The target is an Arm DNA-binding domain-containing protein from Gammaproteobacteria, possibly a single domain of it. The site is a largely helical surface with adjoining loops, and the binder is a nanobody.

Target sequence: MQKSFRFTNSSIKALPANTDTKSTELEVSDTEVIGLKCLSGRTGNKRFLLRYTFHGTKKSISIGRFPEIDVGTARQIARRHKEAIALGNDPKAERDNYRAMPTLSEFFHLTYVPFIKRHKKS

Starting nanobody: QWQLVESGGGLVQAGGSLRLSCTASGFTSSIWLIGWYRQTAGNEREWVAFIWRDGGISYADSVKGRFTISRDNAKNTVYLQMNSLKPEDTAVYYCATFSRGRSYRISWGQGTPVTVSS

Here is the predicted structure of the unmutated complex.
């Protein structure tokens, strides 16, 4: 089975369940967005993640499950993460430290971009 | 409670135009993007266009140059202007929001049907 190819919704939909008893998931790699992976489990459930290196350490960040997250969406999210990495930011650390923004209003009425920041410890 | 309300779908001849609207209300979580998806019978929903919280815009290759996503901040509304419509654009169009916090969540509208006749 080919494990590196240009992802399409059809090819990901057709990706078989993992039948290998020595691993929990079958992993395939997108050739368009380097580092984007799709993992197929025992039941054929499929999920996307981005594998990356940050400051010499191999890391991964989960993106979402197919088909709710289609290939196009997965690629756009992966590219956003790669942009952050290129700027010296770890997208996994940012997500883990992300504060929920309180309102829909921020999306539409943002005149400055609030930055996500850890508050001082008290 | 939250709502996503799509409108603007309908029947149009090939070469024609439609503007879809998505009005969002009542979300309490942070919204990372608002976007449009479409679904044809027997297929998965596929992305069409995103507008990101920072104002970035992304289009699927099949719609670049024909579709334009925009937002009207005063109305809490995102638009999809669809020009030069083709029969293959026939689908149910869904508005979606991606919430980003401790867990990743997608919220879907009810969908608005678009039929492009030849």
């Amino acid at each position: 089975m080919q494990k590196s190819f240009r992802f399409t919704n059809s090819s990901i939909k057709a990706l078989p369940a993992n039948t290998d008893t020595k691993s929990t998931e079958l992993e395939v790699s997108d050739t368009e967005v380097i580092g984007l992976k799709c993992l197929s489990g025992r039941t054929g459930n499929k999920r996307f993640l981005l594998r990356y290196t940050f400051h010499g350490t191999k890391k991964s960040i989960s993106i979402g499950r197919f088909p709710e997250i289609d290939v196009g969406t997965a690629r756009q999210i992966a590219r956003r993460h790669k942009e952050a990495i290129a700027l010296g930011n770890d997208p996994k650390a940012e997500r883990d430290n992300y504060r929920a923004m309180p309102t829909l209003s921020e999306f539409f009425h943002l005149t400055y971009v609030p930055f996500i920041k850890r508050h001082k410890k008290s | 409670q939250w709502q996503l309300v799509e409108s603007g779908g309908g029947l149009v001849q090939a070469g024609g135009s439609l503007r879809l609207s998505c009005t969002a209300s009542g979300f309490t979580s942070s919204i990372w993007l608002i976007g449009w998806y479409r679904q044809t019978a027997g297929n998965e929903r596929e992305w069409v266009a995103f507008i990101w919280r920072d104002g970035g815009i992304s289009y699927a290759d099949s719609v670049k140059g024909r579709f334009t996503i925009s937002r009207d901040n005063a109305k809490n509304t995102v638009y999809l202007q669809m020009n030069s419509l083709k029969p293959e654009d026939t689908a149910v169009y869904y508005c979606a929001t991606f919430s980003r916090g401790r867990s990743y969540r997608i919220s879907w509208g009810q969908g608005t049907p678009v039929t492009v006749s030849s």

Both chains are numbered sequentially, without an antibody scheme. The target helix bearing T73, Q76, I77 and R80 meets nanobody residues W32 in CDR1, F50, W52 and D54 in CDR2, and F98 and Y104 in CDR3. A hydrophobic target patch of L104, F107 and F108 lies against CDR1 and the framework, while the target's F66–D70 loop meets nanobody E44, W47 and I106.

All structures here are modelled, and the effects on binding are estimates that no experiment has tested. Each variant mutates the parent sequence, meaning the best nanobody so far, and is compared with it.

## T28→F and S29→T

What happens when CDR1 takes T28→F and S29→T?

Computed binding is about unchanged, and the parent sequence stays. T28 only grazes target M101, and neither F28 nor T29 finds a lasting partner, while nanobody F27 loses target L104. The added ring probably offers little because it is not buried against the target.

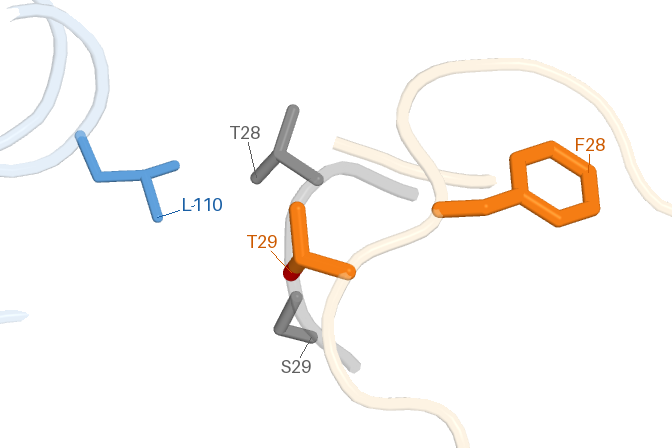
T28→F and S29→T near target L110, with the old binder laid onto the new pose, old side chains gray, new ones orange and the target blue. Throughout, dashed lines are the polar contacts of just the one model drawn; the text counts only contacts that most of the models share.

## R53→S

How does R53→S in CDR2 affect the interface?

The modelled interface improves, and this variant becomes the parent sequence. Arginine forms a salt bridge with target E106 and rests against F107. Serine gives up the bridge but contacts both target P102 and F107. A small residue may let these surfaces settle together, outweighing an ion pair that must compete with water.

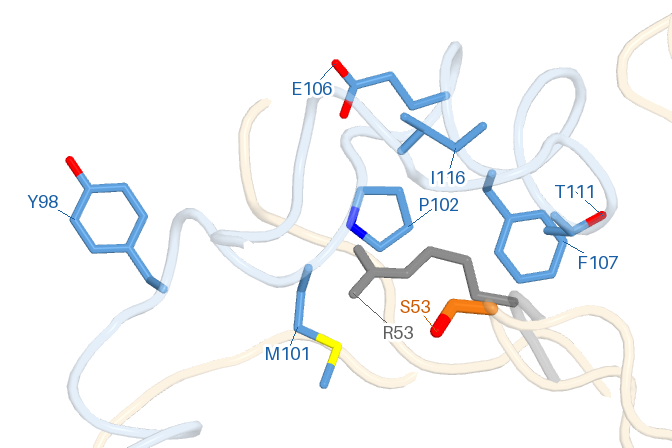
R53→S among target residues including P102, E106 and F107.

## W52→A

What follows from W52→A at the neighbouring CDR2 position?

Predicted binding is far weaker, so the mutation is dropped. Tryptophan spans target Q76, I77 and R80, whereas alanine scarcely reaches R80. Nanobody S30 and W32 also lose target M101, and E44 loses target F66. A new hydrogen bond from nanobody Y104 to target H81 apparently cannot replace the broad ring's coverage of the helix.

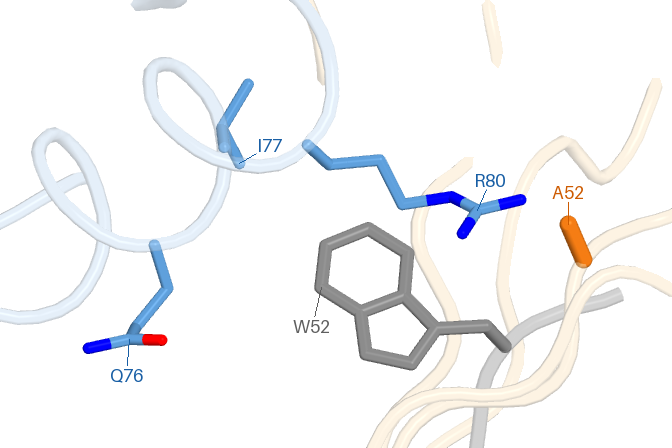
W52→A beside target Q76, I77 and R80.

## I51→V and R100→S

How does the nanobody fare with I51→V in CDR2 and R100→S in CDR3?

The pair is predicted to be tolerated, with no gain, and is not kept. Valine preserves isoleucine's contact with target F107. Serine retains target M101 but loses arginine's hydrogen bonds to the target backbone at E94, R95 and N97, along with its packing against R95 and Y98. The contacts do not explain why this costs so little.

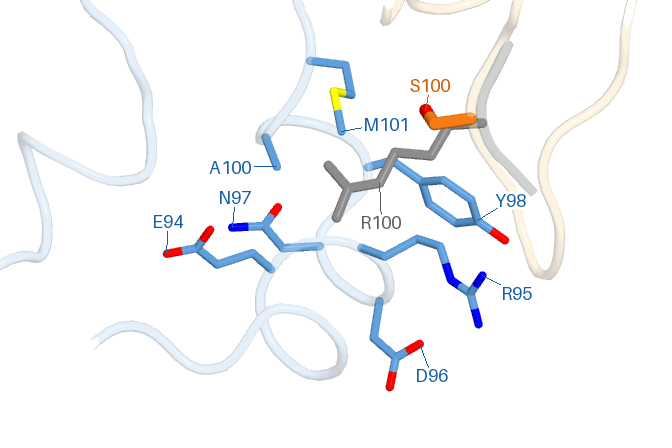
R100→S near target residues including E94, R95, N97, Y98 and M101.

## S30→A and S58→F

What is the effect of S30→A in CDR1 together with S58→F in CDR2?

Computed binding goes down, and both serines stay. S30 hydrogen-bonds to the target backbone at Y98 and M101, and S58 to target Q76. Their replacements still touch M101 and Q76, respectively, but have no hydroxyl to offer. The lost hydrogen bonds are a plausible cause, though the two mutations cannot be judged separately.

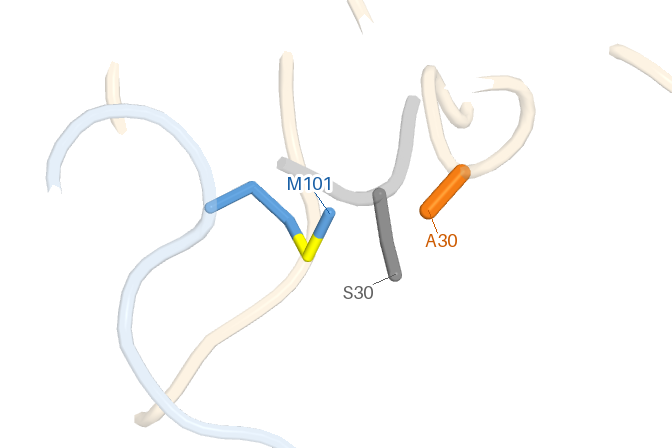
S30→A beside target M101, with the old binder laid onto the new pose.

## L33→D and I106→Y

Where do L33→D in CDR1 and I106→Y in CDR3 leave the design?

The modelled interaction gets much weaker, and the variant is set aside. In the parent sequence, L33 brushes target F107 and I106 lies against target E68 and I69. The variant cannot be placed reliably, so its contacts are unknown. Aspartate may put a charge in nonpolar surroundings, or tyrosine may crowd the target loop.

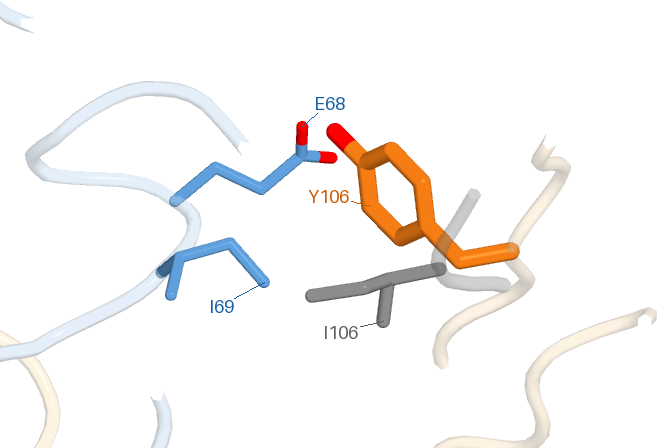
I106→Y near target E68 and I69, with the variant laid onto the earlier design's pose.

## S53→L

What does S53→L do in CDR2?

This mutation is predicted to be damaging, so serine remains. Leucine touches the same target residues, P102 and F107, but nanobody W32 loses target M101 and nanobody E44 loses target F66 and P67. As with arginine, extra bulk here may shift how the binder sits.

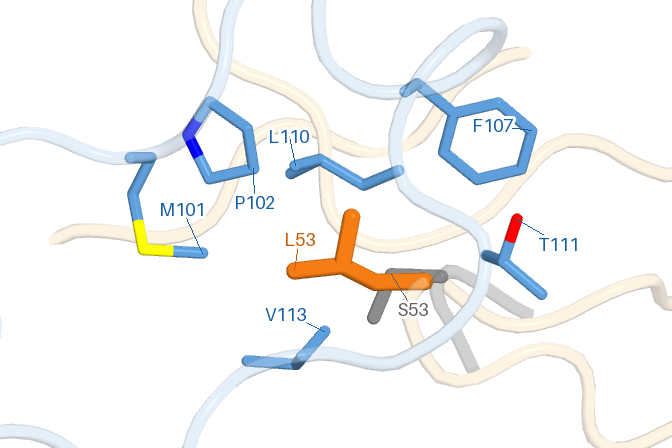
S53→L among target residues including M101, P102 and F107.

## L33→F and F98→L

What comes of pairing L33→F in CDR1 with F98→L in CDR3?

Predicted binding is stronger, and both mutations enter the parent sequence. Position 33 trades a glancing contact with target F107 for packing against T73. Position 98 keeps target I77 but releases I69 and T73. Nanobody I106 gains a backbone hydrogen bond to target E68, although nanobody I34 and E44 lose some packing. Redistributing bulk between the loops may improve the fit, but neither mutation can be credited alone.

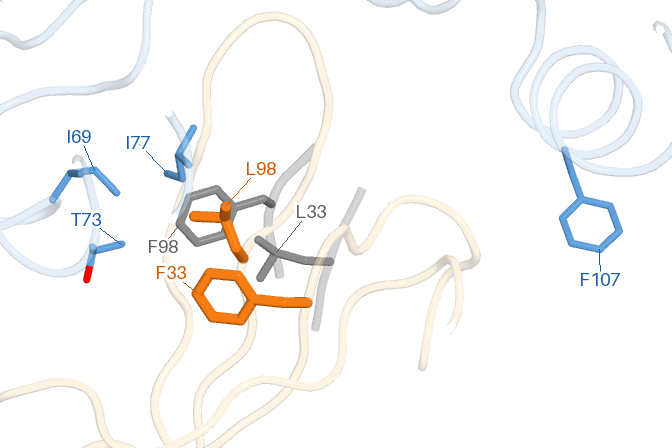
L33→F and F98→L with target I69, T73, I77 and F107.

## F50→L and W52→K

How does the interface respond to F50→L and W52→K in CDR2?

It deteriorates sharply in the model, and neither mutation is kept. F50 contacts target Q76, and W52 covers Q76, I77 and R80, but no dependable arrangement emerges for the variant. Lysine removes the ring and could bring a positive charge near target R80, making it the likelier culprit given the alanine result.

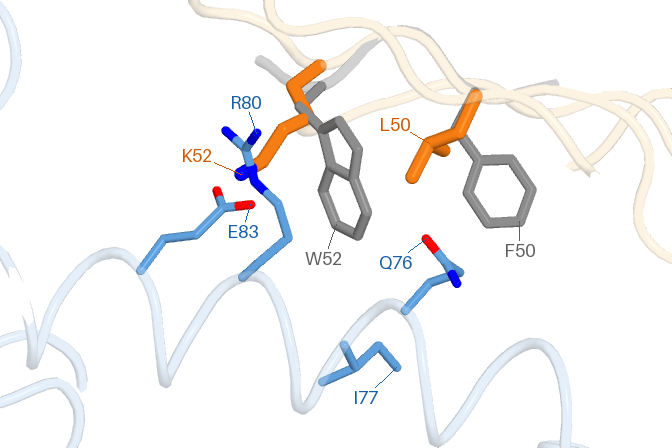
F50→L and W52→K near target Q76, I77, R80 and E83, with the variant laid onto the earlier design's pose.

## L98→E and I106→K

What if CDR3 takes two charges, through L98→E and I106→K?

Computed binding goes down steeply, leaving the parent sequence in place. Position 98 loses target I77, and position 106 loses its packing against target I69 and its backbone hydrogen bond to E68. Both new residues merely skim the surface, and nanobody W32 loses target R80. The target's isoleucines probably cannot repay the cost of stripping water from charged groups.

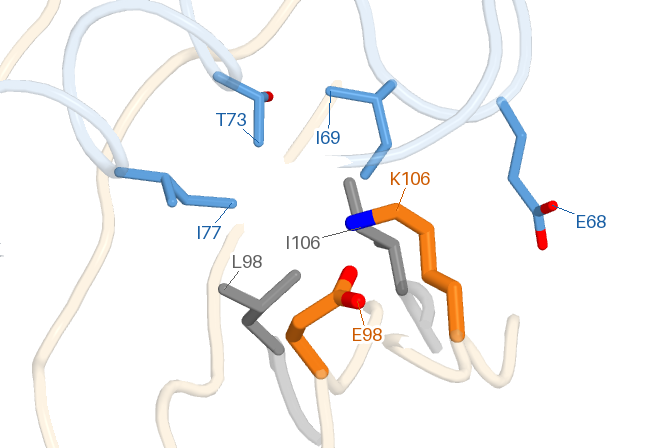
L98→E and I106→K with target E68, I69, T73 and I77.

## W52→F

How does the aromatic exchange W52→F in CDR2 turn out?

It is predicted to be severely damaging, and tryptophan stays. Phenylalanine holds target R80 but loses Q76 and I77, while nanobody S58 gains a hydrogen bond to target Q76. Aromatic character alone seems insufficient: the position appears to need the reach of tryptophan's fused rings.

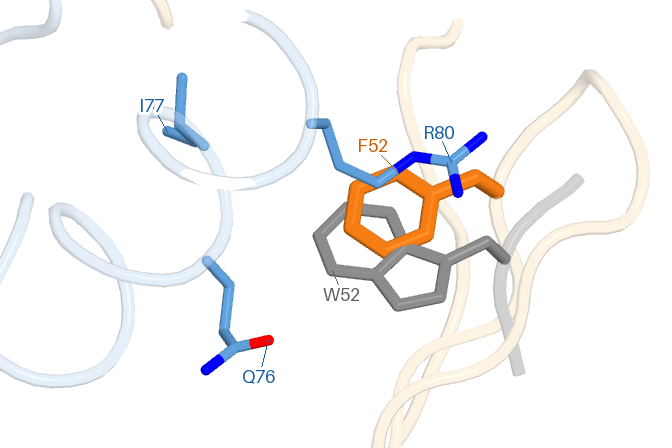
W52→F beside target Q76, I77 and R80.

## G56→Q and L98→I

What results from G56→Q in CDR2 with L98→I in CDR3?

The modelled interaction gets weaker, so the pair is discarded. Like glycine, glutamine only grazes target R80, adding a faint contact with E83. Isoleucine replaces leucine's packing against target I77 with light touches on I69 and I77. Either its different branching or the loss of glycine's backbone freedom could be responsible.

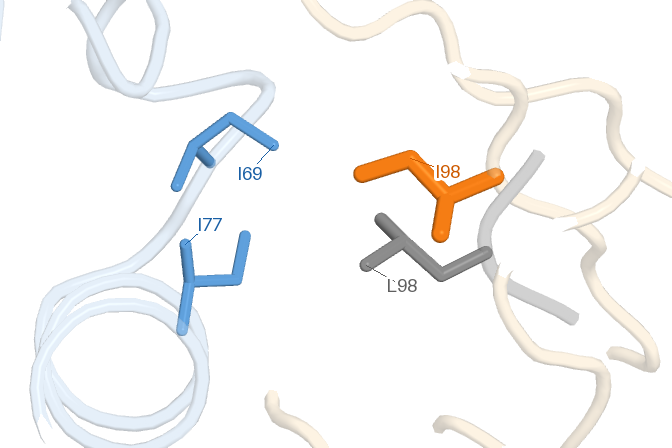
L98→I beside target I69 and I77.

## L98→S and I106→L

How do L98→S and I106→L in CDR3 compare with the parent sequence?

Predicted binding is much the same, and the parent sequence is retained. Serine lets go of target I77, while L106 keeps target I69 and the backbone hydrogen bond to E68, and now packs against E68 too. Nanobody I34, E44 and W47 gain contacts with target F108, P67 and D70, respectively. These may offset the loss, suggesting that packing from position 98 is dispensable in this setting.

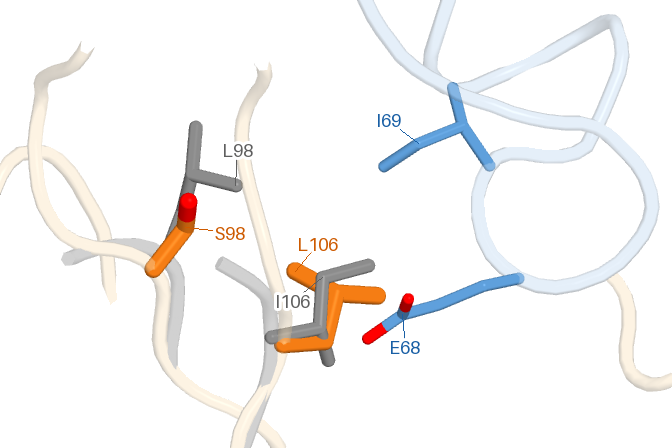
L98→S and I106→L near target E68 and I69, with the old binder laid onto the new pose.

## S29→D

What does a negative charge do in CDR1, as S29→D?

Computed binding holds about level, and the mutation is not carried forward. Serine lightly touches target T103, and aspartate has no stable partner. Nanobody I34, S53 and R71 gain packing against target F107 or F108 without evident benefit. Position 29 seems peripheral, consistent with the earlier threonine variant.

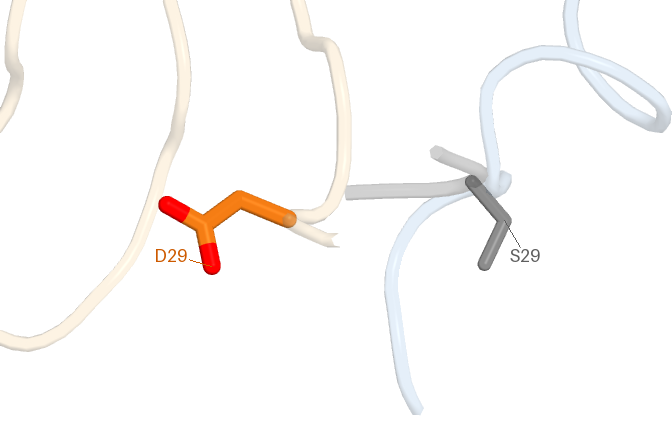
S29→D, with the old binder laid onto the new pose and no target residue close enough to draw.

## S58→T and G101→A

What is the result of adding two methyl groups, through S58→T in CDR2 and G101→A in CDR3?

The modelled interface deteriorates, and the parent sequence stands. Threonine turns a marginal contact with target Q76 into a hydrogen bond. G101 brushes target R95 and Y98, and alanine only Y98. These contacts do not explain the decline, though CDR3 may rely on glycine's flexibility.

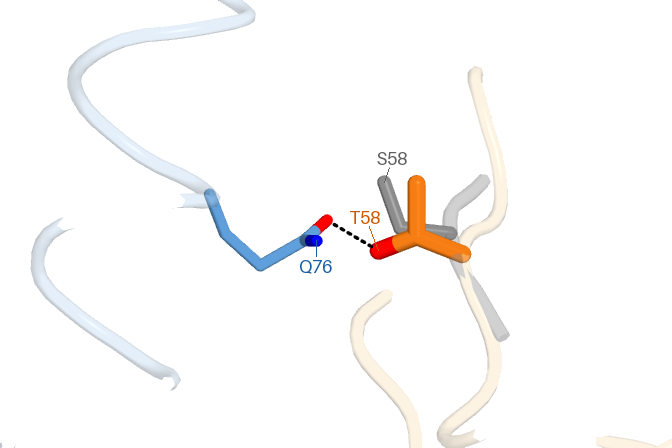
S58→T beside target Q76.

## S53→N and G101→L

What happens with S53→N in CDR2 and G101→L in CDR3?

Predicted binding is weaker, so neither is adopted. S53 has no persistent target contact in this parent sequence, and asparagine barely reaches target M101. Leucine keeps only a slight contact with target R95. The result fits a preference for small residues at both positions without isolating either.

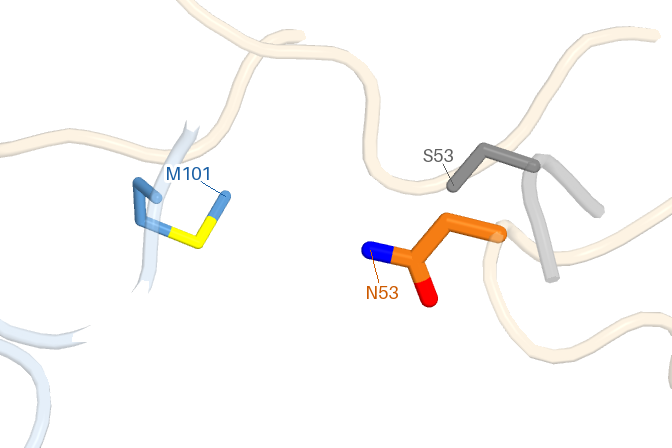
S53→N beside target M101.

## F50→I and I106→L

How does the design respond to F50→I in CDR2 and I106→L in CDR3?

The pair is predicted to be tolerated but offers no advantage, so the parent sequence is unchanged. Position 50 still lies against target Q76 and position 106 against I69, although the backbone hydrogen bond to target E68 goes. Other hydrophobic side chains can apparently supply this packing.

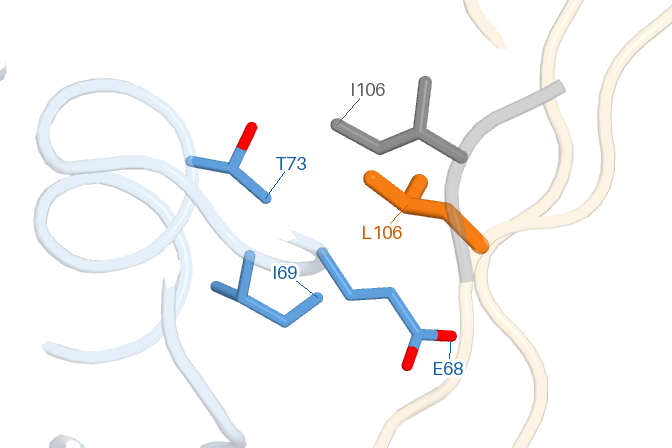
I106→L with target E68, I69 and T73.

## F33→A and R105→A

What do F33→A in CDR1 and R105→A in CDR3 do together?

Computed binding goes up, and this variant becomes the parent sequence. A33 gives up target T73 and just grazes F107, while A105 loses arginine's faint contact with target E68. Elsewhere, nanobody T28 and S30 form backbone-to-backbone hydrogen bonds with target L104 and P102, and nanobody F27 meets target T103. Nanobody F50 loses target Q76, and I106 its bond to target E68. Removing bulk may let CDR1 seat more closely, although each mutation's share is unknown.

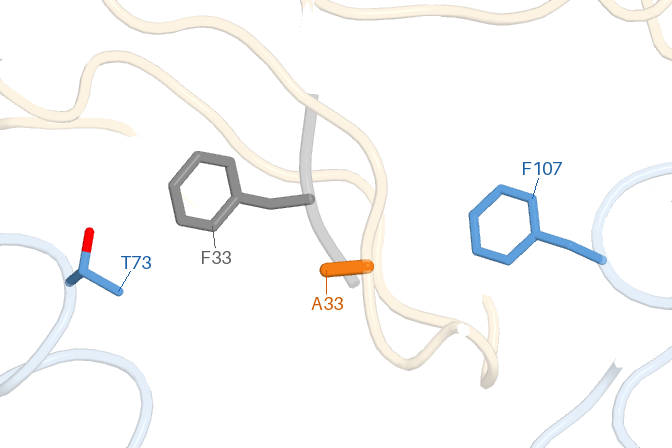
F33→A with target T73 and F107.

## What the target wants

The best design overall differs from the start by L33→A, R53→S, F98→L and R105→A. Its predicted binding is far stronger, and its interface is modelled with confidence.

Final nanobody: QWQLVESGGGLVQAGGSLRLSCTASGFTSSIWAIGWYRQTAGNEREWVAFIWSDGGISYADSVKGRFTISRDNAKNTVYLQMNSLKPEDTAVYYCATLSRGRSYAISWGQGTPVTVSS

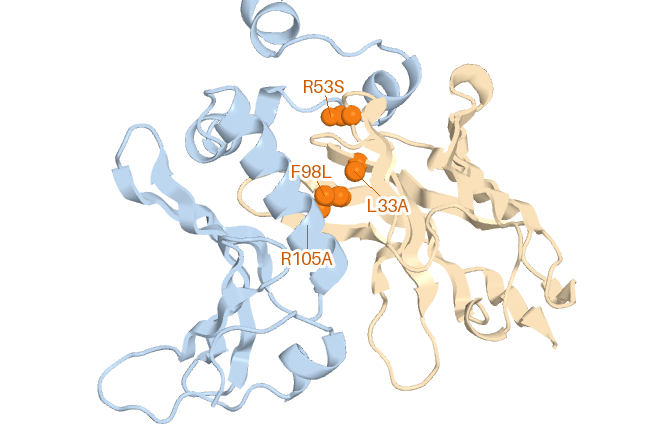
The final complex, with the target pale blue, the binder pale orange and side chains that differ from the start as orange spheres.

The predictions most clearly favor tryptophan at nanobody position 52, across target Q76 and R80. Around it, nanobody W32 and Y104 cover target I77, and D54 pairs with target R80. Target F107 and F108 sit against the binder's nonpolar I31, I34, I51 and V78, while the CDR1 backbone bonds to target P102 and L104. Most of these supporting residues are never varied, so their importance is inferred from contacts.

The favored binder has serine at 53, alanines at 33 and 105 as a pair, and isoleucine or leucine at 106 against target I69. Leucine suits 98, though serine is tolerated alongside L106, as is isoleucine at 50. Paired mutations tentatively support keeping serines at 30 and 58 and glycines at 56 and 101. The predictions argue against replacing W52 or enlarging residue 53 and, less directly, against charges at 33, 98 and 106.